# Nanobody mutations at a strand surface of a LytR/AlgR regulator

A surface built largely of β-strands poses a mixed chemical problem: a binder must satisfy exposed backbone groups while accommodating both hydrophobic and charged side chains. Here that surface belongs to a LytR/AlgR family transcriptional regulator from Eubacteriales, and the binder is a nanobody.

Target sequence: MKLICREGDVNLTKDNFVYAESELHYVSIWVLENDALQKYSLRITLDGLEKQITVSDIWRIHKSFLVNATYVKAIRRYGVNLTTGNILSVSRAKYNAIQQKYTEYNRKICK

Starting nanobody: EVQLVESGGGLVQAGGSLRLSCAASGFTVSSYTMYWYRQAPGKEREWVAAIDPGGNTDYADSVKGRFTISRDNSKNTVYLQMNSLKPEDTAVYYCNVWVRVTPNLIRRYWGQGTQVTVSS

Backbone model:
Amino acid sequence: MKLICREGDVNLTKDNFVYAESELHYVSIWVLENDALQKYSLRITLDGLEKQITVSDIWRIHKSFLVNATYVKAIRRYGVNLTTGNILSVSRAKYNAIQQKYTEYNRKICK
Amino acid sequence: EVQLVESGGGLVQAGGSLRLSCAASGFTVSSYTMYWYRQAPGKEREWVAAIDPGGNTDYADSVKGRFTISRDNSKNTVYLQMNSLKPEDTAVYYCNVWVRVTPNLIRRYWGQGTQVTVSS
Repeated sequence: MKLICREGDVNLTKDNFVYAESELHYVSIWVLENDALQKYSLRITLDGLEKQITVSDIWRIHKSFLVNATYVKAIRRYGVNLTTGNILSVSRAKYNAIQQKYTEYNRKICK
Repeated sequence: EVQLVESGGGLVQAGGSLRLSCAASGFTVSSYTMYWYRQAPGKEREWVAAIDPGGNTDYADSVKGRFTISRDNSKNTVYLQMNSLKPEDTAVYYCNVWVRVTPNLIRRYWGQGTQVTVSS
């Protein structure tokens, strides 16, 4: 999936997309490139990006965050811990649903 | 300049204990999630333990109850206390961190590793 970003073009894949966050007038996507996360900026809504990314295992954990489930390490009351060390806010209203998604996802992967 | 230096590995009999250290420089360990990984011969590197900025810890199922991750912020050092060691714990142990080096870049760093060998 090719995205034309402020910083340049990026080919987004299921494996290199880590998370996205909503900014004031744009969305930042954090893309895994080797041993680093590189930020790319798009003039799009988070809702619009969520609809474009039709690959399974993308979770909307907050009004401001989309996350690739592959990179979720733990789900806590204070936030979602990623394997990349990030801690992202999770909506209070979404916490229980995201916990259920995480449990179900882990059953599939551990199989 | 970010650096991680592991130490404390060695040869130990099954049932024994070792304490690994990871001395960090170029960043503050209490500001980042710190990880221990290990790699046995012929296997993929695997996650072992983590400690986040709030002091919350987490462990792989295979080491839960036997290993304890901790840190000493005054020494900028992370530890892995390994008890009840088994031959399957034999591996090179690495510490690991993801550091925000610019507003647009988060980079992963590894130490050189320290060998742990558990004899039966």

Every structure and binding effect described here is computed, not measured. Numbering is sequential along each chain and follows no antibody scheme.

At the start, the nanobody's CDR3 pairs with the backbone of target Asp35, Leu37 and Lys39, and its Trp98 lies among nearby side chains. Tyr35 in CDR1 meets the target backbone around Thr83, while CDR2 faces target Lys73, Arg76 and Tyr78. Each design mutates the parent sequence, meaning the best nanobody so far.

## Glycine 54 to serine and asparagine 56 to tyrosine

In CDR2, Gly54 has no steady contact, while Asn56 hydrogen-bonds to and rests against target Tyr78. Predicted binding is stronger, and both mutations enter the parent sequence. Tyr56 lies against target Arg76 and Tyr78 and hydrogen-bonds to the arginine; Ser54 only grazes Tyr78. The broad ring plausibly covers more surface, though neither mutation is tested alone.

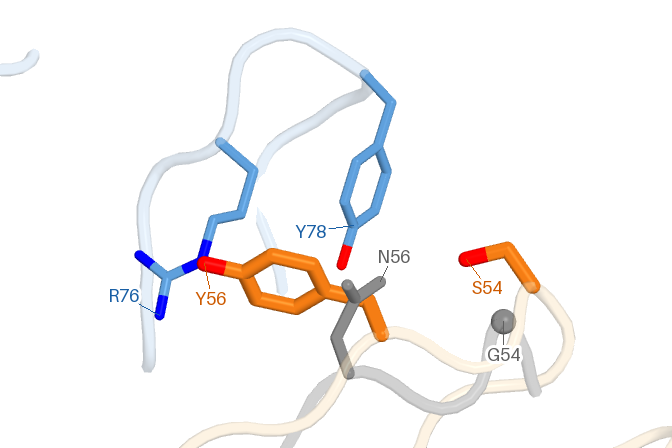
Asparagine 56 to tyrosine and glycine 54 to serine (old side chains gray, new orange), with target Arg76 and Tyr78 (blue). Only one of the repeated predictions is pictured each time, with dashes for its possible hydrogen bonds; the discussion ignores those that don't recur across predictions.

## Tyrosine 56 to valine and aspartate 58 to tyrosine

Tyr56 spans target Arg76 and Tyr78, and Asp58 forms a salt bridge with that arginine. The pair weakens predicted binding and is dropped. Tyr58 reaches target Ala74, Arg76 and Asn81, but Val56 keeps only packing against Arg76. Lost polar bonds and aromatic surface may outweigh the gains.

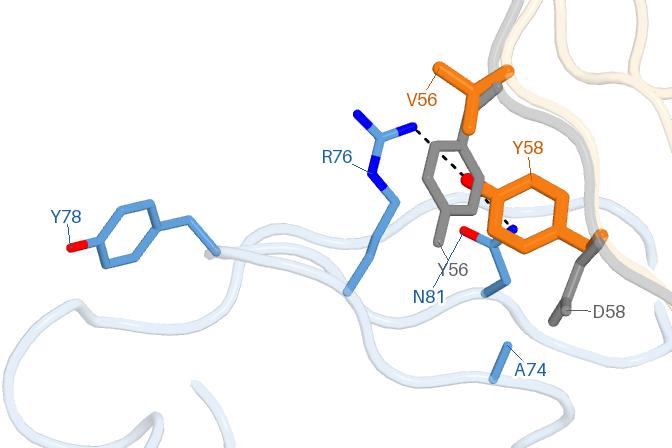
Aspartate 58 to tyrosine and tyrosine 56 to valine, with target Ala74, Arg76, Tyr78 and Asn81.

## Aspartate 58 to asparagine

This mutation removes the charge that pairs with target Arg76. Predicted binding becomes stronger, so Asn58 is kept. It only brushes target Lys73 and Ala74, but binder Asp52 now forms the salt bridge to Arg76, and Ser54 adds a hydrogen bond there. Binder Thr33 also settles against target Gly85. The benefit probably comes from this rearrangement.

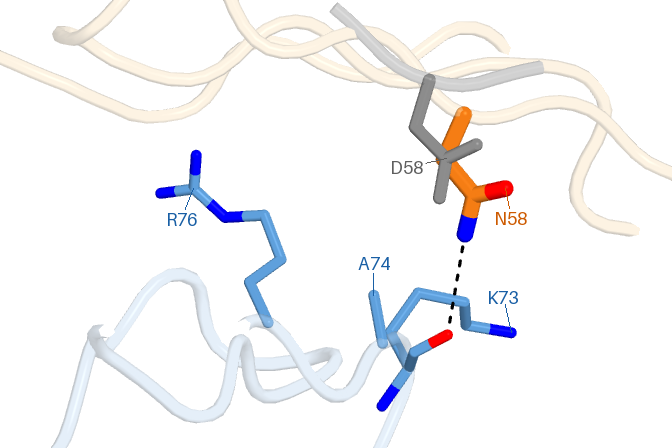
Aspartate 58 to asparagine, with target Lys73, Ala74 and Arg76.

## Serine 31 to lysine, threonine 33 to leucine, valine 101 to glutamate and arginine 108 to glycine

Thr33 in CDR1 touches and hydrogen-bonds to target Gly85, as Arg108 in CDR3 does to target Asp35. Ser31 and Val101 lack steady contacts. With stronger predicted binding, all four mutations join the parent sequence.

Leu33 covers target Asn81 and Gly85, Gly108 retains the backbone bond, and Lys31 and Glu101 find no steady partner. Binder Pro53 and Trp98 gain packing, although Tyr35 loses its bonds to target Thr83 and Gly85. Better nonpolar coverage may explain the gain, but no single mutation can be credited.

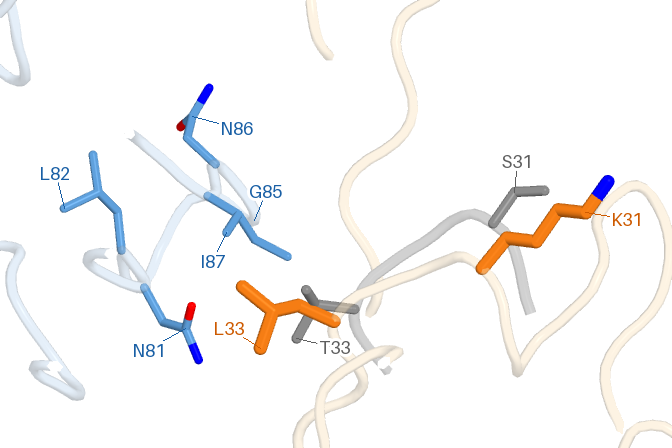
Threonine 33 to leucine and serine 31 to lysine, with target Asn81, Gly85 and Ile87.

## Tyrosine 35 to asparagine

Tyr35 hydrogen-bonds to the backbone of target Leu82 and leans on Thr83. Predicted binding is much weaker, and the parent sequence stands. Asn35 scarcely reaches Thr83, and binder Leu33 and Trp98 each lose some packing. The short amide apparently cannot fill the ring's place.

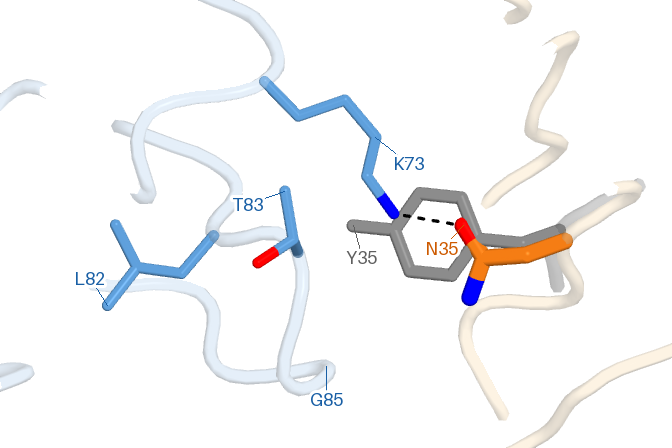
Tyrosine 35 to asparagine, with target Leu82 and Thr83.

## Tyrosine 35 to asparagine, serine 54 to glutamate, arginine 107 to leucine and glycine 108 to lysine

Tyr35, Ser54 and Gly108 bond to target Leu82, Arg76 and Asp35, respectively; Arg107 skims target Asp35 and Ala36. The design is discarded with far weaker predicted binding. Lys108 gains a salt bridge to Asp35 and Leu107 meets Ala36, but Asn35 and Glu54 hold no steady contact. The CDR3 additions seem unable to compensate for the tyrosine.

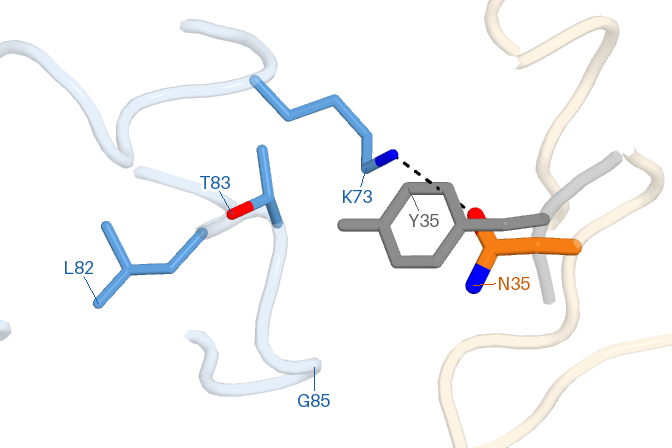
Tyrosine 35 to asparagine, with target Lys73, Leu82, Thr83 and Gly85.

## Leucine 33 to phenylalanine, asparagine 104 to threonine, leucine 105 to proline and isoleucine 106 to phenylalanine

Leu33 covers target Asn81 and Gly85. Asn104 and Ile106 pair with the backbone of target Lys39 and Leu37, flanking a lightly engaged Leu105. Predicted binding weakens sharply, and nothing is kept. No reliable pose emerges, so contacts cannot explain the loss. Proline, which lacks a backbone NH and suits strands poorly, is one possible cause.

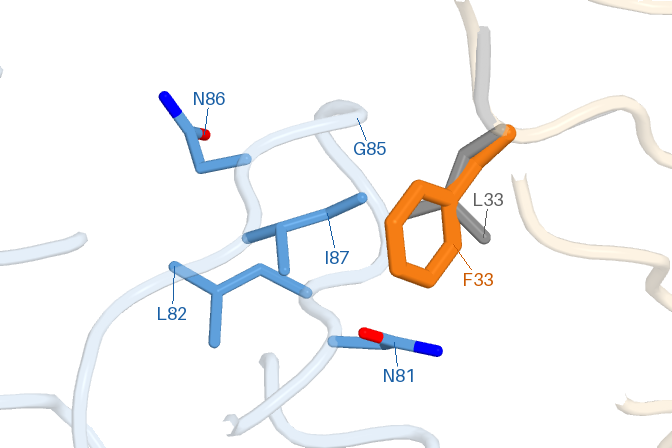
Leucine 33 to phenylalanine, overlaid on the parent pose, with target Asn81 and Gly85.

## Tyrosine 35 to phenylalanine and glycine 108 to tyrosine

The original residues bond to the target backbone at Leu82 and Asp35. Much weaker predicted binding leaves the parent sequence unchanged. The complex cannot be placed with confidence, and either the missing hydroxyl at 35 or the added ring at 108 could be responsible.

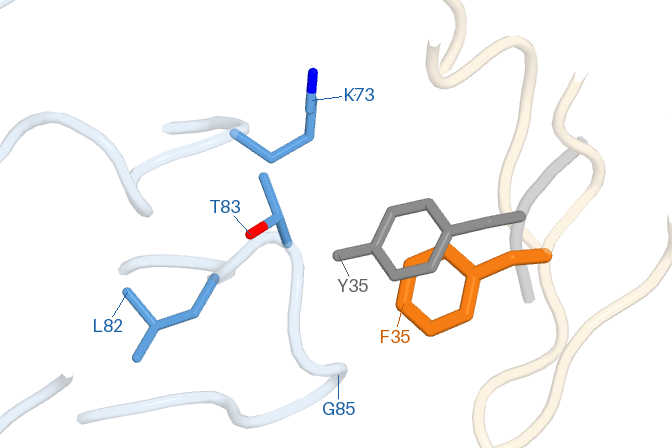
Tyrosine 35 to phenylalanine, with target Leu82 and Thr83.

## Aspartate 52 to tyrosine and asparagine 104 to tyrosine

Asp52 pairs with the charge of target Arg76 and hydrogen-bonds to Asn81, while Asn104 bonds to target Lys39. Predicted binding is far weaker, and neither mutation stays. Tyr104 preserves the backbone pairing, but Tyr52 trades its polar bonds for packing against target Asn81 and Ile87. Binder Leu33, Pro53 and Ser54 lose contacts, suggesting that the ring displaces its neighbours.

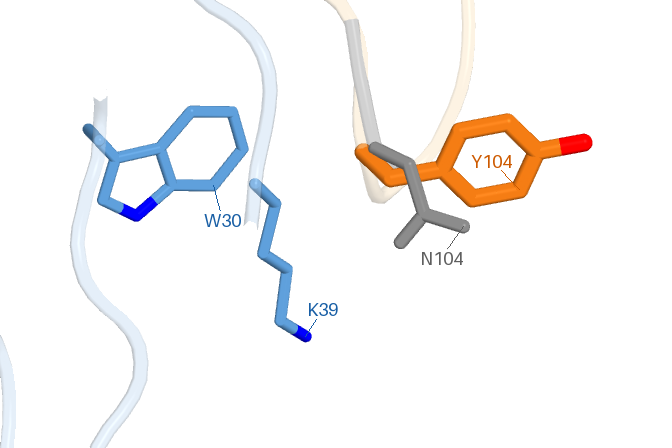
Asparagine 104 to tyrosine, with target Trp30 and Lys39.

## Aspartate 52 to isoleucine

Here Asp52, the partner of target Arg76 and Asn81, changes alone. Predicted binding is about the same, and the parent sequence keeps aspartate. Ile52 lies against target Tyr78 and Ile87, while binder Asn58 picks up hydrogen bonds to Arg76 and Tyr78. These gains appear to offset the lost salt bridge.

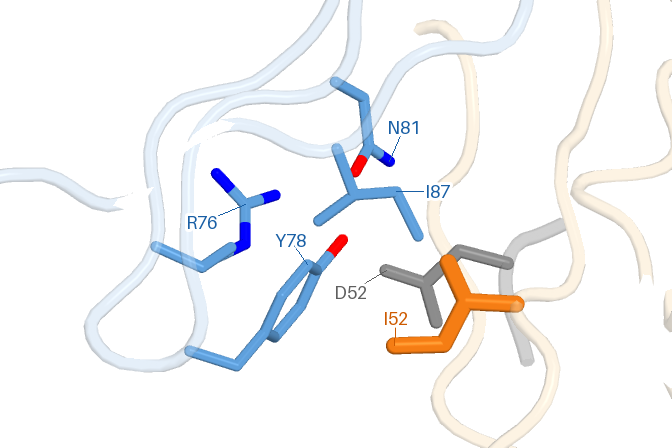
Aspartate 52 to isoleucine, with target Arg76, Tyr78, Asn81 and Ile87.

## Asparagine 104 to isoleucine and arginine 107 to isoleucine

Asn104 bonds to target Lys39, and Arg107 grazes target Asp35 and Ala36. The result is weaker predicted binding, so both are dropped. Ile104 keeps the backbone pairing but loses the additional hydrogen bond, and Ile107 rests on Ala36. These small differences do not clearly explain the decline.

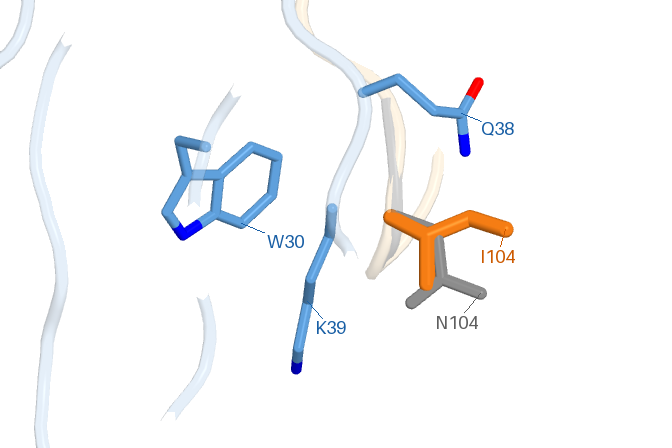
Asparagine 104 to isoleucine, with target Trp30, Gln38 and Lys39.

## Leucine 33 to threonine, aspartate 52 to serine, asparagine 96 to tyrosine and arginine 107 to valine

Leu33 and Asp52 share target Asn81 and also reach Gly85 and Arg76, respectively; Asn96 and Arg107 in CDR3 make only glancing contact. This design, much weaker in predicted binding, is set aside. Its pose is too uncertain to reveal a cause.

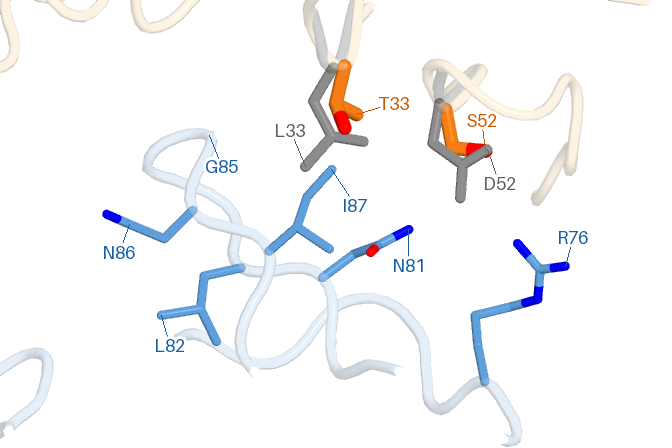
Leucine 33 to threonine and aspartate 52 to serine, overlaid on the parent pose, with target Arg76, Asn81 and Gly85.

## Tryptophan 98 to serine and arginine 107 to methionine

Trp98 sits among target Leu32, Asp35, Ala36, Thr84 and Gly85 and bonds to the Thr83 backbone; binder Arg107 is peripheral. Predicted binding is greatly weakened, and the parent sequence stands. No dependable pose is found. Losing an indole that bridges two target segments is the likelier cause, although it is not isolated.

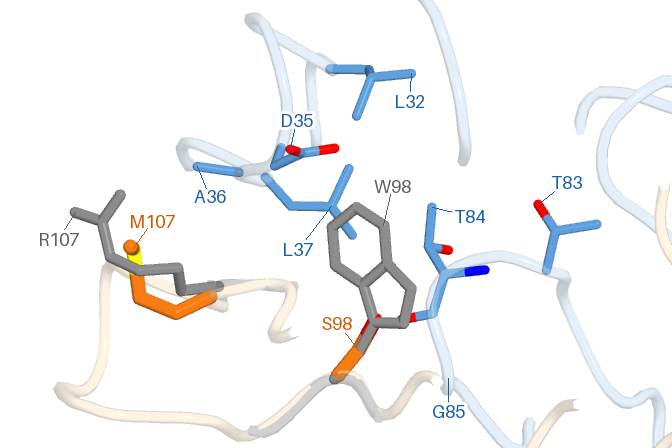
Tryptophan 98 to serine and arginine 107 to methionine, overlaid on the parent pose, with target Leu32, Asp35, Ala36 and Thr84.

## Tyrosine 35 to asparagine, serine 54 to alanine, tyrosine 56 to phenylalanine and arginine 107 to alanine

Tyr35 engages target Leu82 and Thr83, Ser54 and Tyr56 meet target Arg76, and Arg107 contributes little contact. Predicted binding comes out far weaker, and none is retained. Asn35 bonds to the Thr83 backbone, but Ala54 and Phe56 largely release Arg76. The mutation at 35 could account for the loss by itself.

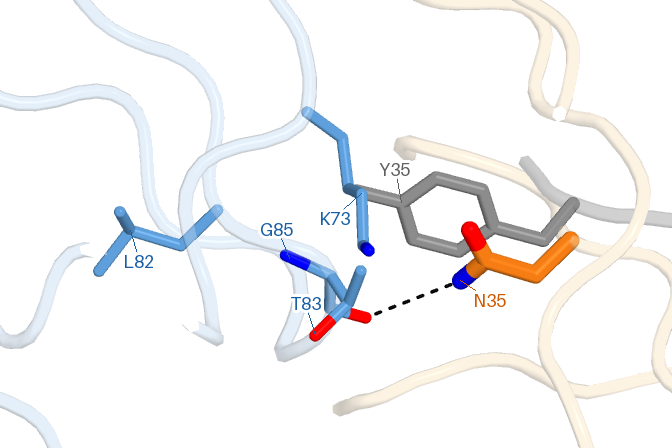
Tyrosine 35 to asparagine, with target Leu82, Thr83 and Gly85.

## Leucine 33 to glutamate, tyrosine 35 to asparagine, tyrosine 56 to tryptophan and isoleucine 106 to tryptophan

Leu33 and Tyr35 face the target between Asn81 and Gly85, Tyr56 touches target Arg76, and Ile106 covers target Trp30 and Leu37. Predicted binding is much weaker, so the design is dropped. Both tryptophans preserve their predecessors' contacts, and Glu33 and Asn35 bond to target Lys73. These polar links apparently cannot replace Tyr35 and several lost CDR2 contacts.

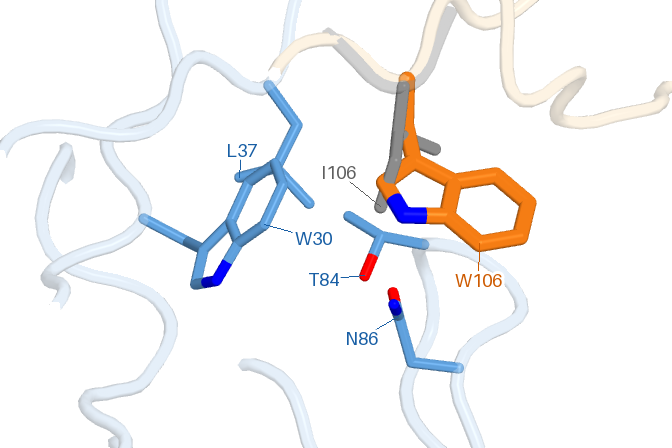
Isoleucine 106 to tryptophan, with target Trp30 and Leu37.

## Asparagine 104 to glutamine

Asn104 holds target Lys39 through backbone pairing, packing and a further hydrogen bond. The mutation leaves predicted binding essentially unchanged and is not adopted. Gln104 loses only that further bond, which therefore seems dispensable.

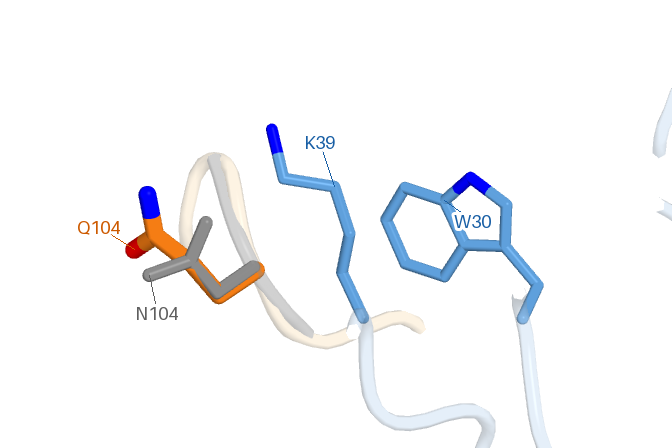
Asparagine 104 to glutamine, with target Trp30 and Lys39.

## Tyrosine 35 to isoleucine, aspartate 52 to tryptophan, tyrosine 56 to leucine and asparagine 104 to serine

Tyr35 bonds to target Leu82, Asp52 and Tyr56 engage target Arg76, and Asn104 pairs with target Lys39. Far weaker predicted binding excludes this design. Leu56 and Ser104 keep their partners, but Ile35 hardly reaches target Thr83, and Trp52 exchanges polar bonds for packing against target Asn81 and Ile87. Lost reach at 35 and crowding at 52 may both contribute.

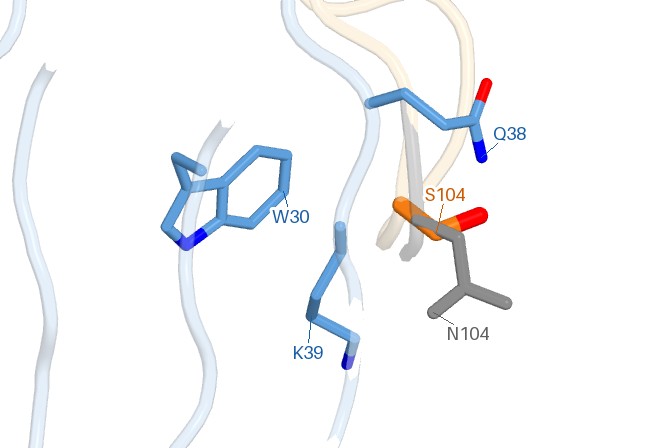
Asparagine 104 to serine, with target Trp30, Gln38 and Lys39.

## The resulting nanobody

The best design has much stronger predicted binding than the start and a confidently modelled interface. Its new residues are Lys31, Leu33, Ser54, Tyr56, Asn58, Glu101 and Gly108.

Final sequence: EVQLVESGGGLVQAGGSLRLSCAASGFTVSKYLMYWYRQAPGKEREWVAAIDPSGYTNYADSVKGRFTISRDNSKNTVYLQMNSLKPEDTAVYYCNVWVRETPNLIRGYWGQGTQVTVSS

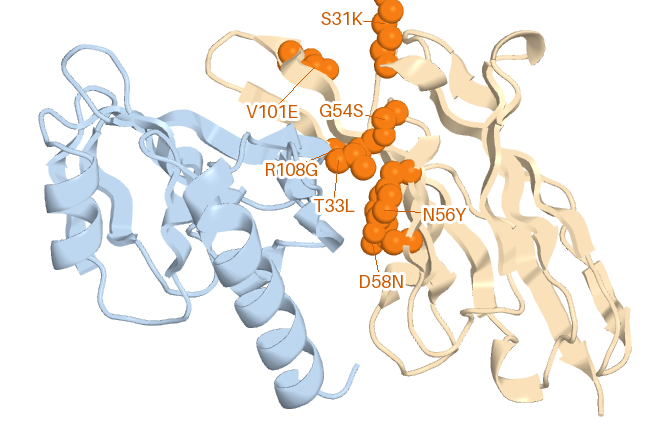
The final complex, with the target pale blue, the nanobody pale orange and mutated side chains as orange spheres.

## What this target wants

The predictions favor two hydrogen-bonding aromatics, binder Tyr35 and Trp98, against the target backbone at Leu82 and Thr83, with Leu33 packed alongside. The evidence is firmest for Tyr35, since every design replacing it has much weaker predicted binding.

Around target Arg76, they favor binder Asp52, Ser54 and Tyr56, with neutral asparagine preferred over aspartate at 58. Isoleucine is tolerated at 52. In CDR3, they favor backbone pairing through positions 104, 106 and 108, with an amide side chain at 104 and hydrophobic Ile106 over target Trp30 and Leu37.

The predictions disfavor aromatics at 52, a small residue at 98 and proline at 105, although each appears only alongside other mutations. New salt bridges elsewhere do not restore predicted binding once Tyr35 is gone.